Engineer: The target is a mycothiol-dependent enzyme of the maleylpyruvate isomerase family, from Actinomycetota: MPGRRQTRPPLVLPRTEVLEGIESSLTRFVGLVDSLSEQEWTAPTRCEGWQVRDVAGHVAGLFADVAVGRMRGQGLPEVTARQAAERHDRTPAEVAGELARAGRLCLRVLDGYDDDAWAARAPGGFPGPLRRAVLVLWYELYLHADDVRHALRRSSEHGPGLRASVVHVAETLGLWGWGPATLKLTDLEELPIRGGGPEVTGEPLDFLLTATGRRAPELMGLDKNVNVYREVVS

The starting binder is this nanobody: QVQLQESGGGLVQPGGSLRLSCIASGRTSSILKMGWFRQVPGKERTFVSGIWWRSGSTYYVNSVKGRFTISRDRAKNTVYLQMNSLKPEDTAVYYCAALAGSLFLIYWGQGTQVTVSS

The predicted pose of the binder on its target:
């Protein structure tokens, strides 16, 4: 009943695009992590209380859990904290290796689902269709790779992962009642939220960081309700 | 993993009042926002009001501003919707919702019917 007559998503990405994007983003994240020095590995990040190794450990743990069908509770703080804590004392090479192996297993399992299965309810208690559950994995890869890059004062990557992350966040905002609005972000197609409305302009990364509590909403002329990721307490 | 249970719906005359309650249970420490949505048969579920769980900051759609008040009691894991000056167009099934965790999961209650008619 919930979700049967839900808000139209701004954009539905094709299944093959999402799977190929996850594979590409996994390869890049694995390479990034595998390249890190000890000093880089223990650097603090903009994820409060987490070092680079904790961010990487969470991502590896997420894929490892999904690979063995542990879907319950993903994204909840006690689960993400466990994922990071279990890997806190591992080396970059150990975490990169685990992510590479778990990622391959996840992709193999996901390749077994067709378009009808993607439109259907996700397994394991995830609220919503399988397509959203899978897109979340791509979003996690992109955003947390950017958390690592930010901690190391490296440039952000632009491309399909950023676009996918914006699409995911835009859908979430619409489902939660933010808008109506029309995203007119640089080099992206227009994304109507709740059917479209007042235009939001700017860079897609700025929007993603704003919506995920990493950047102040007023810098894009938006109210604090655009942040769906973390409660801001002042 | 977050369960929501609404109560307080019913039949009321135009101009009347109702107070909806929603109790959250399970893994409630991850709740970021709670809110109320409503749905008329054959139409999309629409947002009514929300509240940031820790700060208590509130948000309303224009059609209910000044008439509806959302509040929460963190000790009881409960969110409330006080609905005053009710109109026939407020007739709907009202759903409690929680936004929780870093994956933007939205958990829903079962719904409670509100009917405003003379």
């Amino acid at each position: 009943m919930p979700g049967r007559r839900q808000t139209r998503p701004p954009l539905v990405l094709p299944r093959t695009e999402v799977l190929e994007g996850i594979e590409s983003s996994l390869t890049r994240f694995v390479g990034l992590v595998d390249s890190l020095s000890e000093q880089e590995w223990t650097a603090p990040t903009r994820c409060e209380g987490w070092q680079v190794r904790d961010v990487a450990g969470h991502v590896a743990g997420l894929f490892a859990d999904v690979a063995v069908g542990r879907m319950r509770g993903q994204g909840l703080p006690e689960v993400t904290a466990r994922q990071a804590a279990e890997r806190h004392d591992r080396t970059p090479a150990e975490v990169a290796g685990e992510l590479a192996r778990a990622g391959r297993l996840c992709l193999r399992v996901l390749d077994g689902y067709d378009d009808d299965a993607w439109a259907a309810r996700a397994p394991g208690g995830f609220p919503g269709p399988l397509r959203r559950a899978v897109l979340v994995l791509w979003y996690e890869l992109y955003l947390h790779a950017d958390d690592v890059r930010h901690a190391l004062r490296r440039s952000s990557e632009h491309g399909p992962g950023l676009r996918a992350s914006v699409v995911h966040v835009a859908e979430t905002l619409g489902l939660w009642g933010w808008g109506p609005a029309t995203l007119k972000l640089t080099d992206l197609e227009e994304l109507p939220i709740r059917g479209g409305g007042p235009e939001v302009t700017g860079e897609p990364l700025d929007f993603l960081l704003t919506a995920t509590g990493r950047r102040a909403p007023e810098l894009m002329g938006l109210d604090k309700n655009v942040n769906v990721y973390r409660e801001v307490v002042s | 993993q977050v369960q929501l249970q609404e109560s307080g719906g019913g039949l009321v005359q135009p101009g009347g009042s109702l107070r909806l309650s929603c109790i959250a249970s399970g893994r409630t420490s991850s709740i970021l926002k709670m809110g109320w949505f409503r749905q008329v048969p054959g139409k999309e579920r629409t947002f009514v009001s929300g509240i940031w769980w820790r700060s208590g900051s509130t948000y309303y759609v224009n059609s209910v501003k000044g008439r509806f008040t959302i509040s929460r009691d963190r000790a009881k894991n409960t969110v409330y919707l006080q609905m005053n000056s009710l109109k026939p167009e407020d007739t709907a099934v009202y759903y409690c919702a929680a936004l929780a965790g870093s994956l933007f999961l939205i958990y829903w209650g079962q719904g409670t019917q509100v009917t405003v008619s003379s």

Where does it sit?

Analyst: Its CDR3 lies among target residues Gly75, Phe126, Tyr139, Trp176 and Tyr229. CDR1 reaches target Leu76 to Glu78, CDR2 follows target Lys224 to Glu231, and two framework phenylalanines rest against Trp176. Numbering is sequential along each chain, with no antibody scheme. All structures and outcomes here are computed predictions, and no binding has been measured. Each variant is compared with the reference, the best design so far.

Engineer: Is binding lost with Ser102 to Val plus Ile106 to Tyr?

Analyst: Yes, predicted binding declines. In the reference CDR3, Ser102 hydrogen-bonds to the backbone of target Gly75, and Ile106 lies against target Leu175 and Trp176. Valine lacks the hydroxyl and tyrosine adds bulk, so either could be responsible, but the variant cannot be placed reliably enough to tell.

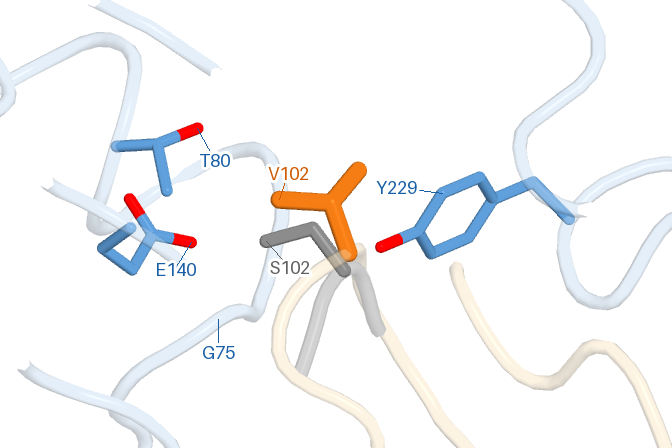
Ser102 to Val, with the old side chain gray, the new one orange, and target Gly75, Thr80, Glu140 and Tyr229 blue. In every panel, a dashed line is a polar contact in that particular model; only those that persist from model to model count as bonds in the text.

Engineer: Is Leu99 to Ile with Leu103 to Pro expected to increase affinity?

Analyst: No, essentially no change is expected, so the reference stays. In CDR3, residue 99 keeps target Trp176 but loses Val228. Leu103 touches target Gln74, Gly75, Val136 and Glu140, whereas proline meets Val228 and Tyr229. The new contacts may roughly offset those lost.

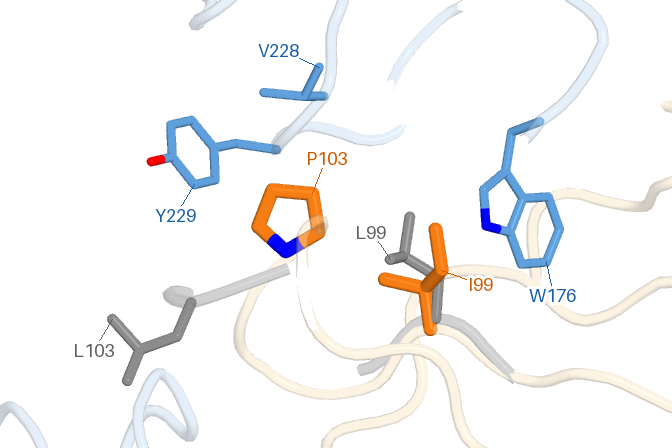
Leu103 to Pro and Leu99 to Ile near target Trp176, Val228 and Tyr229, with the old binder overlaid on the new pose.

Engineer: What happens to binding with Trp53 to Arg?

Analyst: Predicted binding stays put, and the mutation is not kept. Both side chains at this CDR2 position only graze target Glu231, and arginine forms no salt bridge despite the opposite charge.

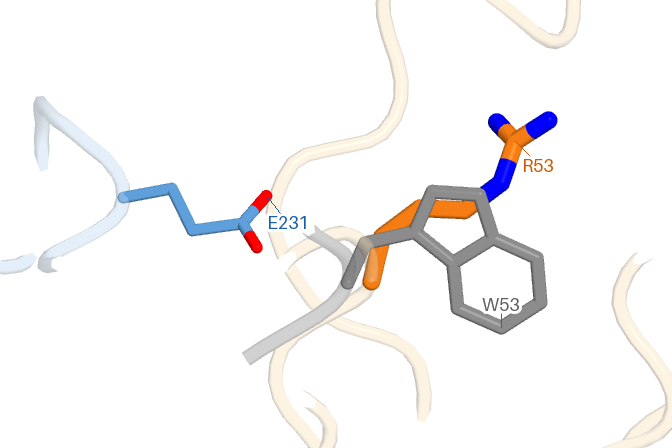
Trp53 to Arg beside target Glu231.

Engineer: Will the variant with Gly35 to Ser and Ile106 to Tyr bind worse?

Analyst: Yes, it is predicted to bind worse. Gly35 in CDR1 just reaches target Trp176, which the binder's Ile106 also contacts. The variant's placement is uncertain. Both variants carrying Tyr106 do worse, which suggests that its ring fits poorly, although neither isolates it.

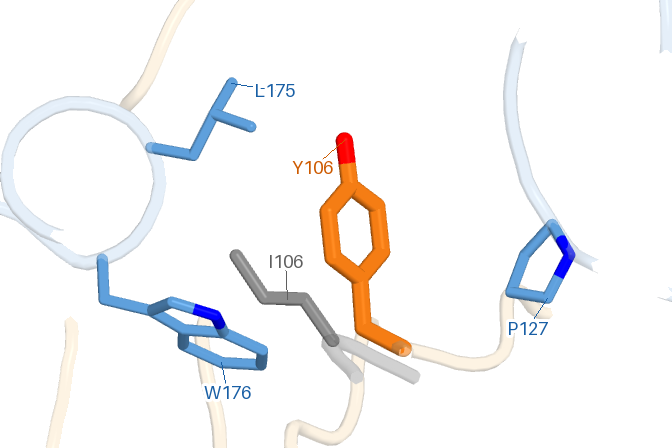
Ile106 to Tyr near target Pro127, Leu175 and Trp176.

Engineer: Does Lys33 to Phe with Trp52 to Asn lose or gain affinity?

Analyst: It loses predicted affinity. Lys33 in CDR1 lies on target Trp176 and hydrogen-bonds to the Asn225 backbone. Trp52 in CDR2 bonds to target Asn225 and covers Asn227, Arg230 and Glu231. Two well-connected side chains change at once, and no dependable structure shows which matters.

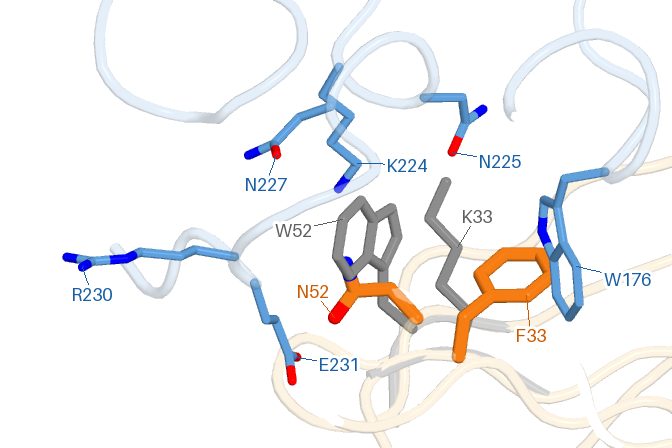
Trp52 to Asn and Lys33 to Phe, overlaid on the earlier pose, near target Trp176, Asn225 and Glu231.

Engineer: Is binding lost with Leu105 to Tyr and Ile106 to Ser?

Analyst: No, a gain is predicted, and both CDR3 mutations enter the reference. Tyr105 retains leucine's contacts with target Phe126 and Pro127 and extends to Gln74. Ser106 exchanges nonpolar contact with target Leu175 and Trp176 for a hydrogen bond to Trp176. An aromatic ring suits phenylalanine and proline, and a small hydroxyl suits the edge of a tryptophan, so both may contribute.

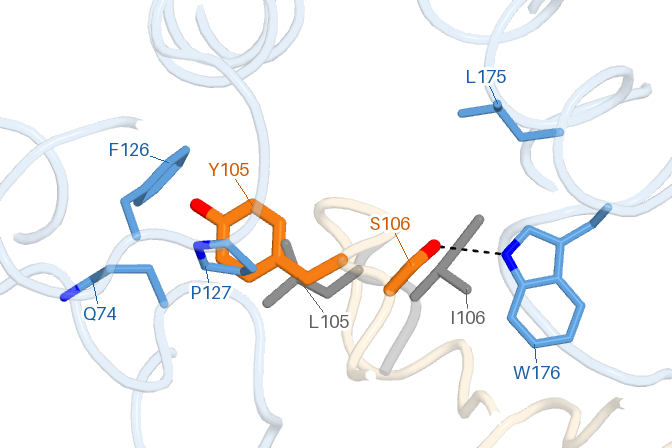
Leu105 to Tyr and Ile106 to Ser with target Gln74, Phe126, Pro127 and Trp176.

Engineer: Is Ser102 to Gly expected to increase affinity?

Analyst: No, a decrease is expected. Serine bonds to target Gly75 through both backbone and side chain and leans on Tyr229. Glycine loses both bonds and only brushes target Val228 and Tyr229. Serine probably helps pin CDR3 in place, and it stays.

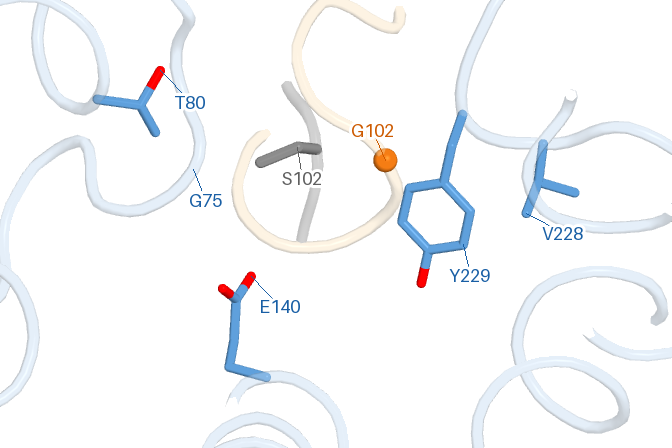
Ser102 to Gly near target Gly75, Val228 and Tyr229.

Engineer: Suppose Leu32 to Ile goes in with Tyr59 to Lys. What happens?

Analyst: Predicted binding decreases sharply. In CDR1, Leu32 spans target Val228 through Glu231, while isoleucine reaches only Val228 and Tyr229. In CDR2, Tyr59 skims target Trp176 and Asn225, while lysine meets Gly177. The binder's Ser57 also loses its bond to target Lys224, and its Phe104 leaves target Tyr139. These scattered losses may add up, but cannot be assigned to either mutation.

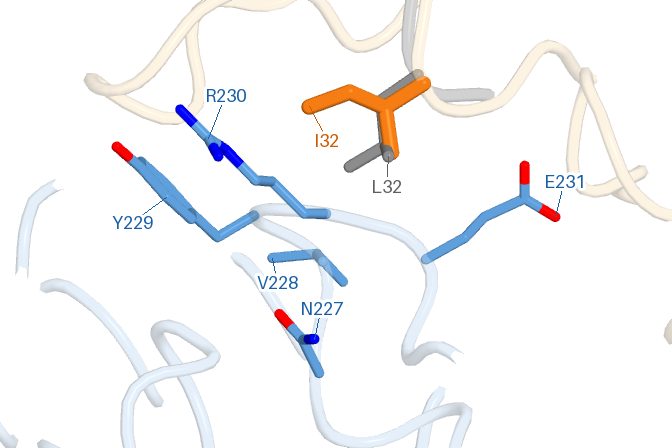
Leu32 to Ile along target Asn227 through Glu231.

Engineer: Is the variant with Arg27 to Gly and Ala100 to Ser going to bind worse?

Analyst: Yes, worse by prediction. Arg27 in CDR1 touches target Leu76 and forms a salt bridge with Glu78, and glycine does neither. Residue 100 in CDR3 hardly reaches target Leu76 in either form, so losing arginine is the likelier cause.

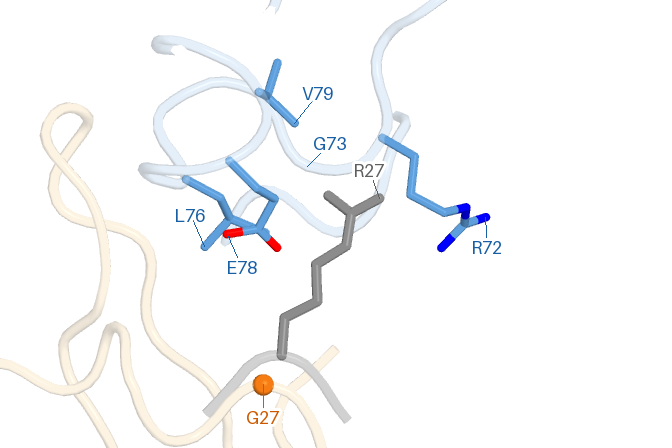
Arg27 to Gly near target Leu76 and Glu78.

Engineer: Does Ser29 to Lys with Phe104 to Val lose or gain affinity?

Analyst: It loses a great deal of predicted affinity. Ser29 in CDR1 has no stable target contact, whereas Phe104 in CDR3 nestles among target Tyr139, His168, Thr172, Val228 and Tyr229. Valine is probably too small for that aromatic pocket, though the variant has no trustworthy pose and lysine could share the blame.

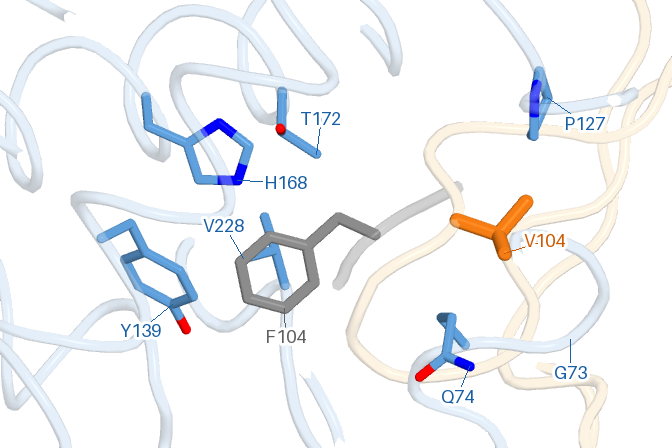
Phe104 to Val, overlaid on the earlier pose, among target Tyr139, His168, Thr172 and Val228.

Engineer: Is binding lost with Trp52 to Arg and Tyr59 to Ile?

Analyst: No, a large gain is predicted, and this CDR2 variant becomes the reference. Like tryptophan, Arg52 touches target Asn225, Asn227 and Glu231, but its hydrogen bond moves from Asn225 to the Asn227 backbone, and it adds a salt bridge with Glu231. Ile59 settles against target Gly177, Trp178 and Asn225, replacing tyrosine's glancing contacts. Charge pairing, closer fit or both could explain the gain.

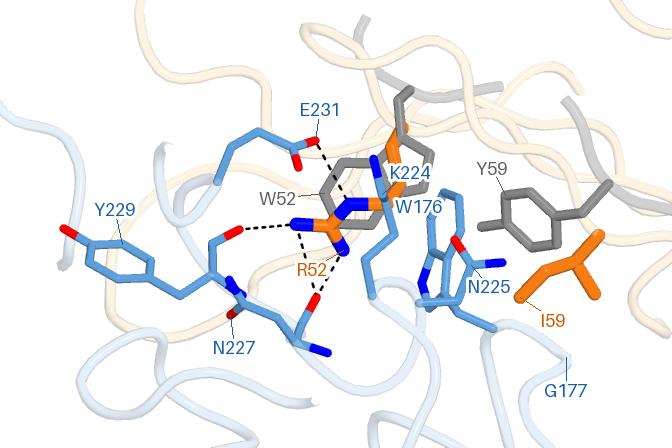
Trp52 to Arg and Tyr59 to Ile with target Gly177, Asn225, Asn227 and Glu231.

Engineer: Is Lys33 to Ala with Tyr105 to Gly expected to increase affinity?

Analyst: No, a decrease is expected. Ala33 gives up lysine's contact with target Trp176. Gly105 loses target Phe126 and Pro127 and merely skims Gln74 to Leu76. The binder shifts and picks up other contacts, which apparently do not make up for the two missing side chains.

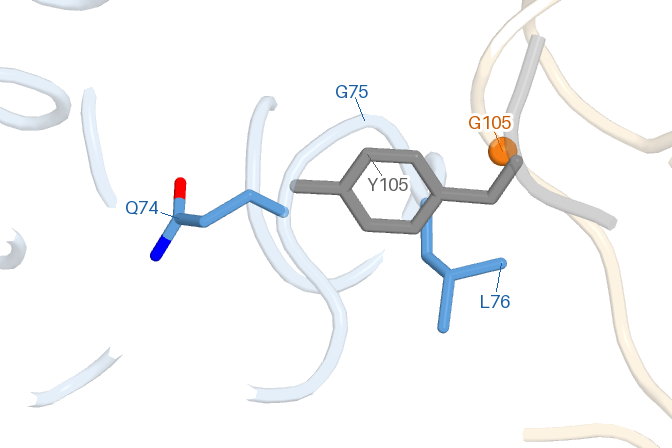
Tyr105 to Gly near target Gln74, Gly75 and Leu76, with the old binder overlaid on the new pose.

Engineer: What happens to binding with Tyr107 to Thr?

Analyst: Modelled binding decreases. Tyr107, at the end of CDR3, rests on target Leu76, and the shorter threonine makes no lasting contact. The binder's Tyr105 also loses target Phe126, and its Ser106 loses the bond to target Trp176, so the ring may brace its neighbours.

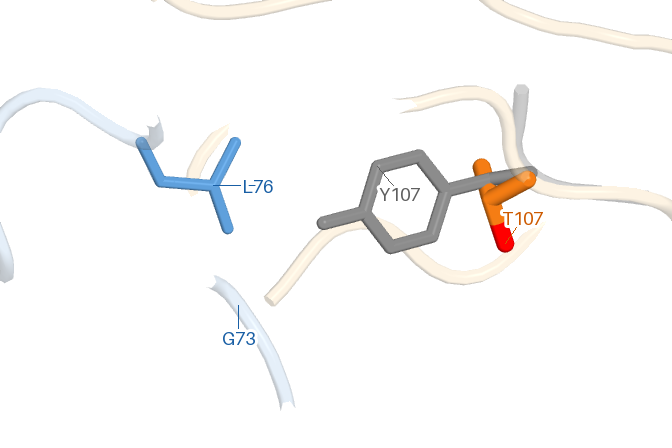
Tyr107 to Thr beside target Gly73 and Leu76.

Engineer: Will the variant with Ile59 to Tyr and Tyr105 to Gly bind worse?

Analyst: Yes, it is predicted to bind far worse. Tyr59 keeps target Gly177 and Trp178 and gains hydrogen bonds to the backbone of Gly177 and Gly179, but loses Asn225. Gly105 again gives up target Phe126 and Pro127, and the pose moves. The drop exceeds that of the other Gly105 variant, hinting that isoleucine suits position 59 better despite tyrosine's new bonds.

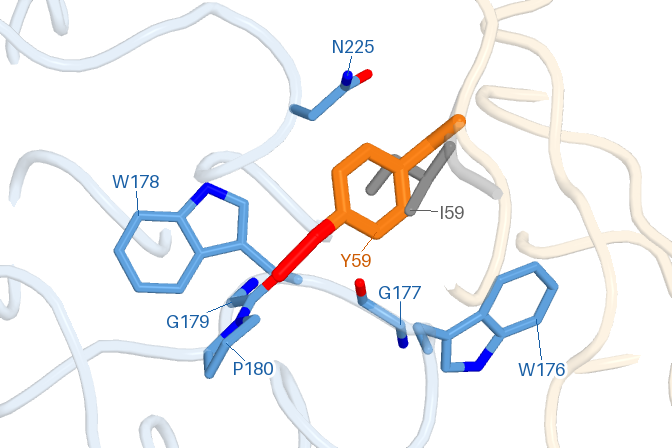
Ile59 to Tyr near target Gly177, Trp178, Gly179 and Asn225.

Engineer: Does Ser30 to Gly lose or gain affinity relative to the reference?

Analyst: It gains predicted affinity and is carried forward. This CDR1 residue loses most of its contact with target Pro77, but the binder's Arg27 now meets target Leu76 and its Ser29 hydrogen-bonds to target Glu78. Glycine's flexibility may let the loop position those neighbours better.

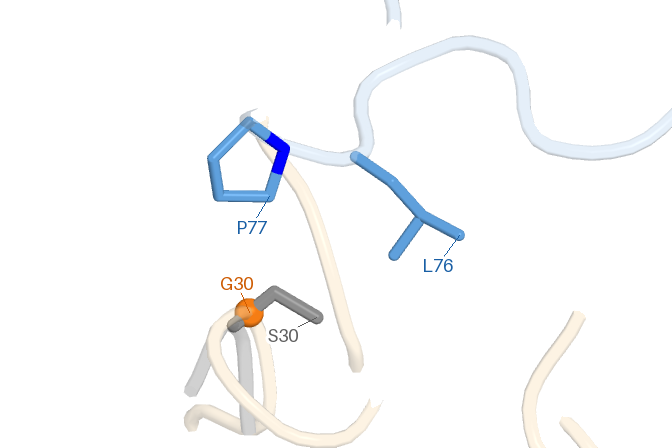
Ser30 to Gly beside target Leu76 and Pro77.

Engineer: Is binding lost with Leu103 to Glu?

Analyst: Yes, computed binding declines. Leucine fits against target Gln74, Gly75, Val136 and Glu140. Glutamate keeps the last two and bonds to the Gly75 backbone, but brings a negative charge close to Glu140. Repulsion probably outweighs the new bond.

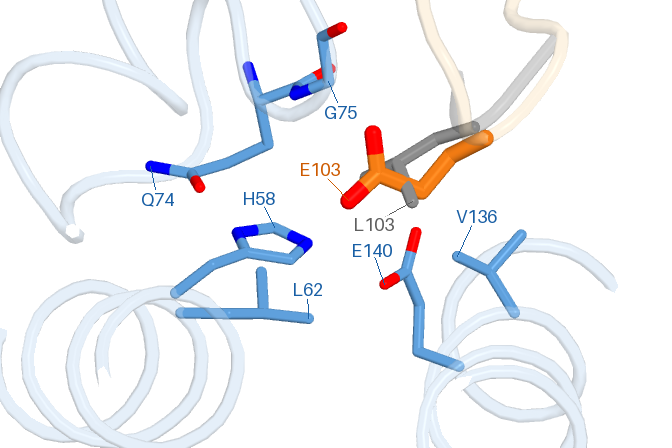
Leu103 to Glu among target Gln74, Gly75, Val136 and Glu140.

Engineer: Is Arg52 to Asn expected to increase affinity?

Analyst: No, little change is expected, and arginine stays. Asparagine holds no steady contact, losing the salt bridge with target Glu231, the bond to Asn227 and the contact with Asn225. The contacts do not explain this tolerance. It suggests that the earlier CDR2 gain owes more to Ile59, or to removing tryptophan, than to arginine's bonds.

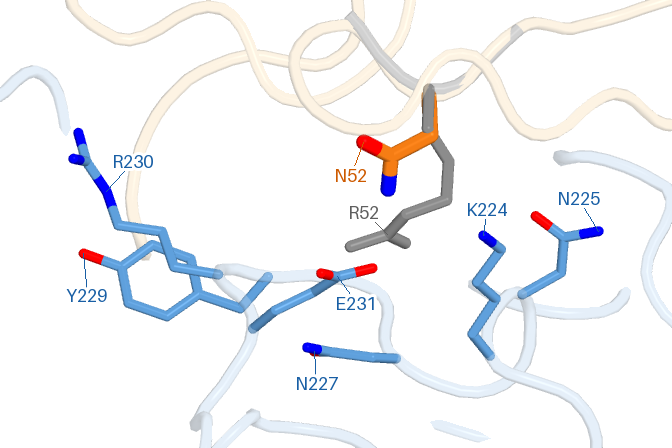
Arg52 to Asn near target Asn225, Asn227 and Glu231.

Engineer: Which design comes out best overall?

Analyst: The one combining Ser30 to Gly, Trp52 to Arg, Tyr59 to Ile, Leu105 to Tyr and Ile106 to Ser. It is predicted to bind far better than the start, with a confidently modelled interface: QVQLQESGGGLVQPGGSLRLSCIASGRTSGILKMGWFRQVPGKERTFVSGIRWRSGSTIYVNSVKGRFTISRDRAKNTVYLQMNSLKPEDTAVYYCAALAGSLFYSYWGQGTQVTVSS

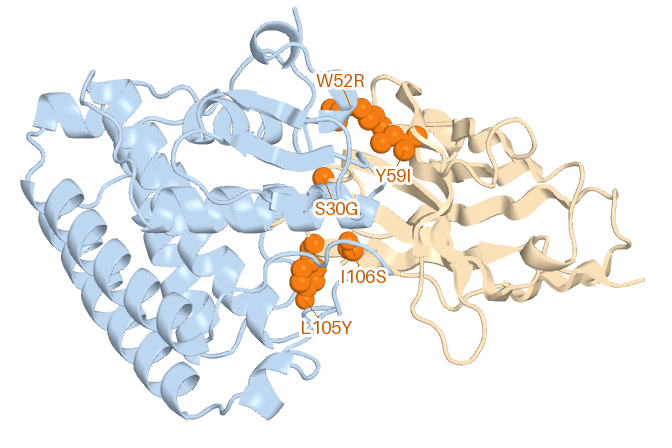
The final complex, with the target pale blue, the binder pale orange and the changed side chains as orange spheres.

Engineer: What does this target want from a binder?

Analyst: In CDR3, the predictions favor serine at 102 for bonding to target Gly75, an uncharged residue at 103 beside target Glu140, and tyrosine at 107 near target Leu76. In CDR1 they favor glycine at 30.

Paired mutations give less certain support to phenylalanine at 104 in the pocket by target Tyr139, tyrosine at 105 on target Phe126 and Pro127, and serine at 106 and lysine at 33 against target Trp176. They also point to isoleucine at 59 by target Trp178, leucine at 32 on target Tyr229, and arginine at 27 facing target Glu78. Binder position 52 accepts arginine or asparagine, and 53 accepts tryptophan or arginine.

The predictions argue against a negative charge at binder position 103, glycine at 102 and threonine at 107, and probably against shrinking 104 or 105 or placing a bulky ring at 106.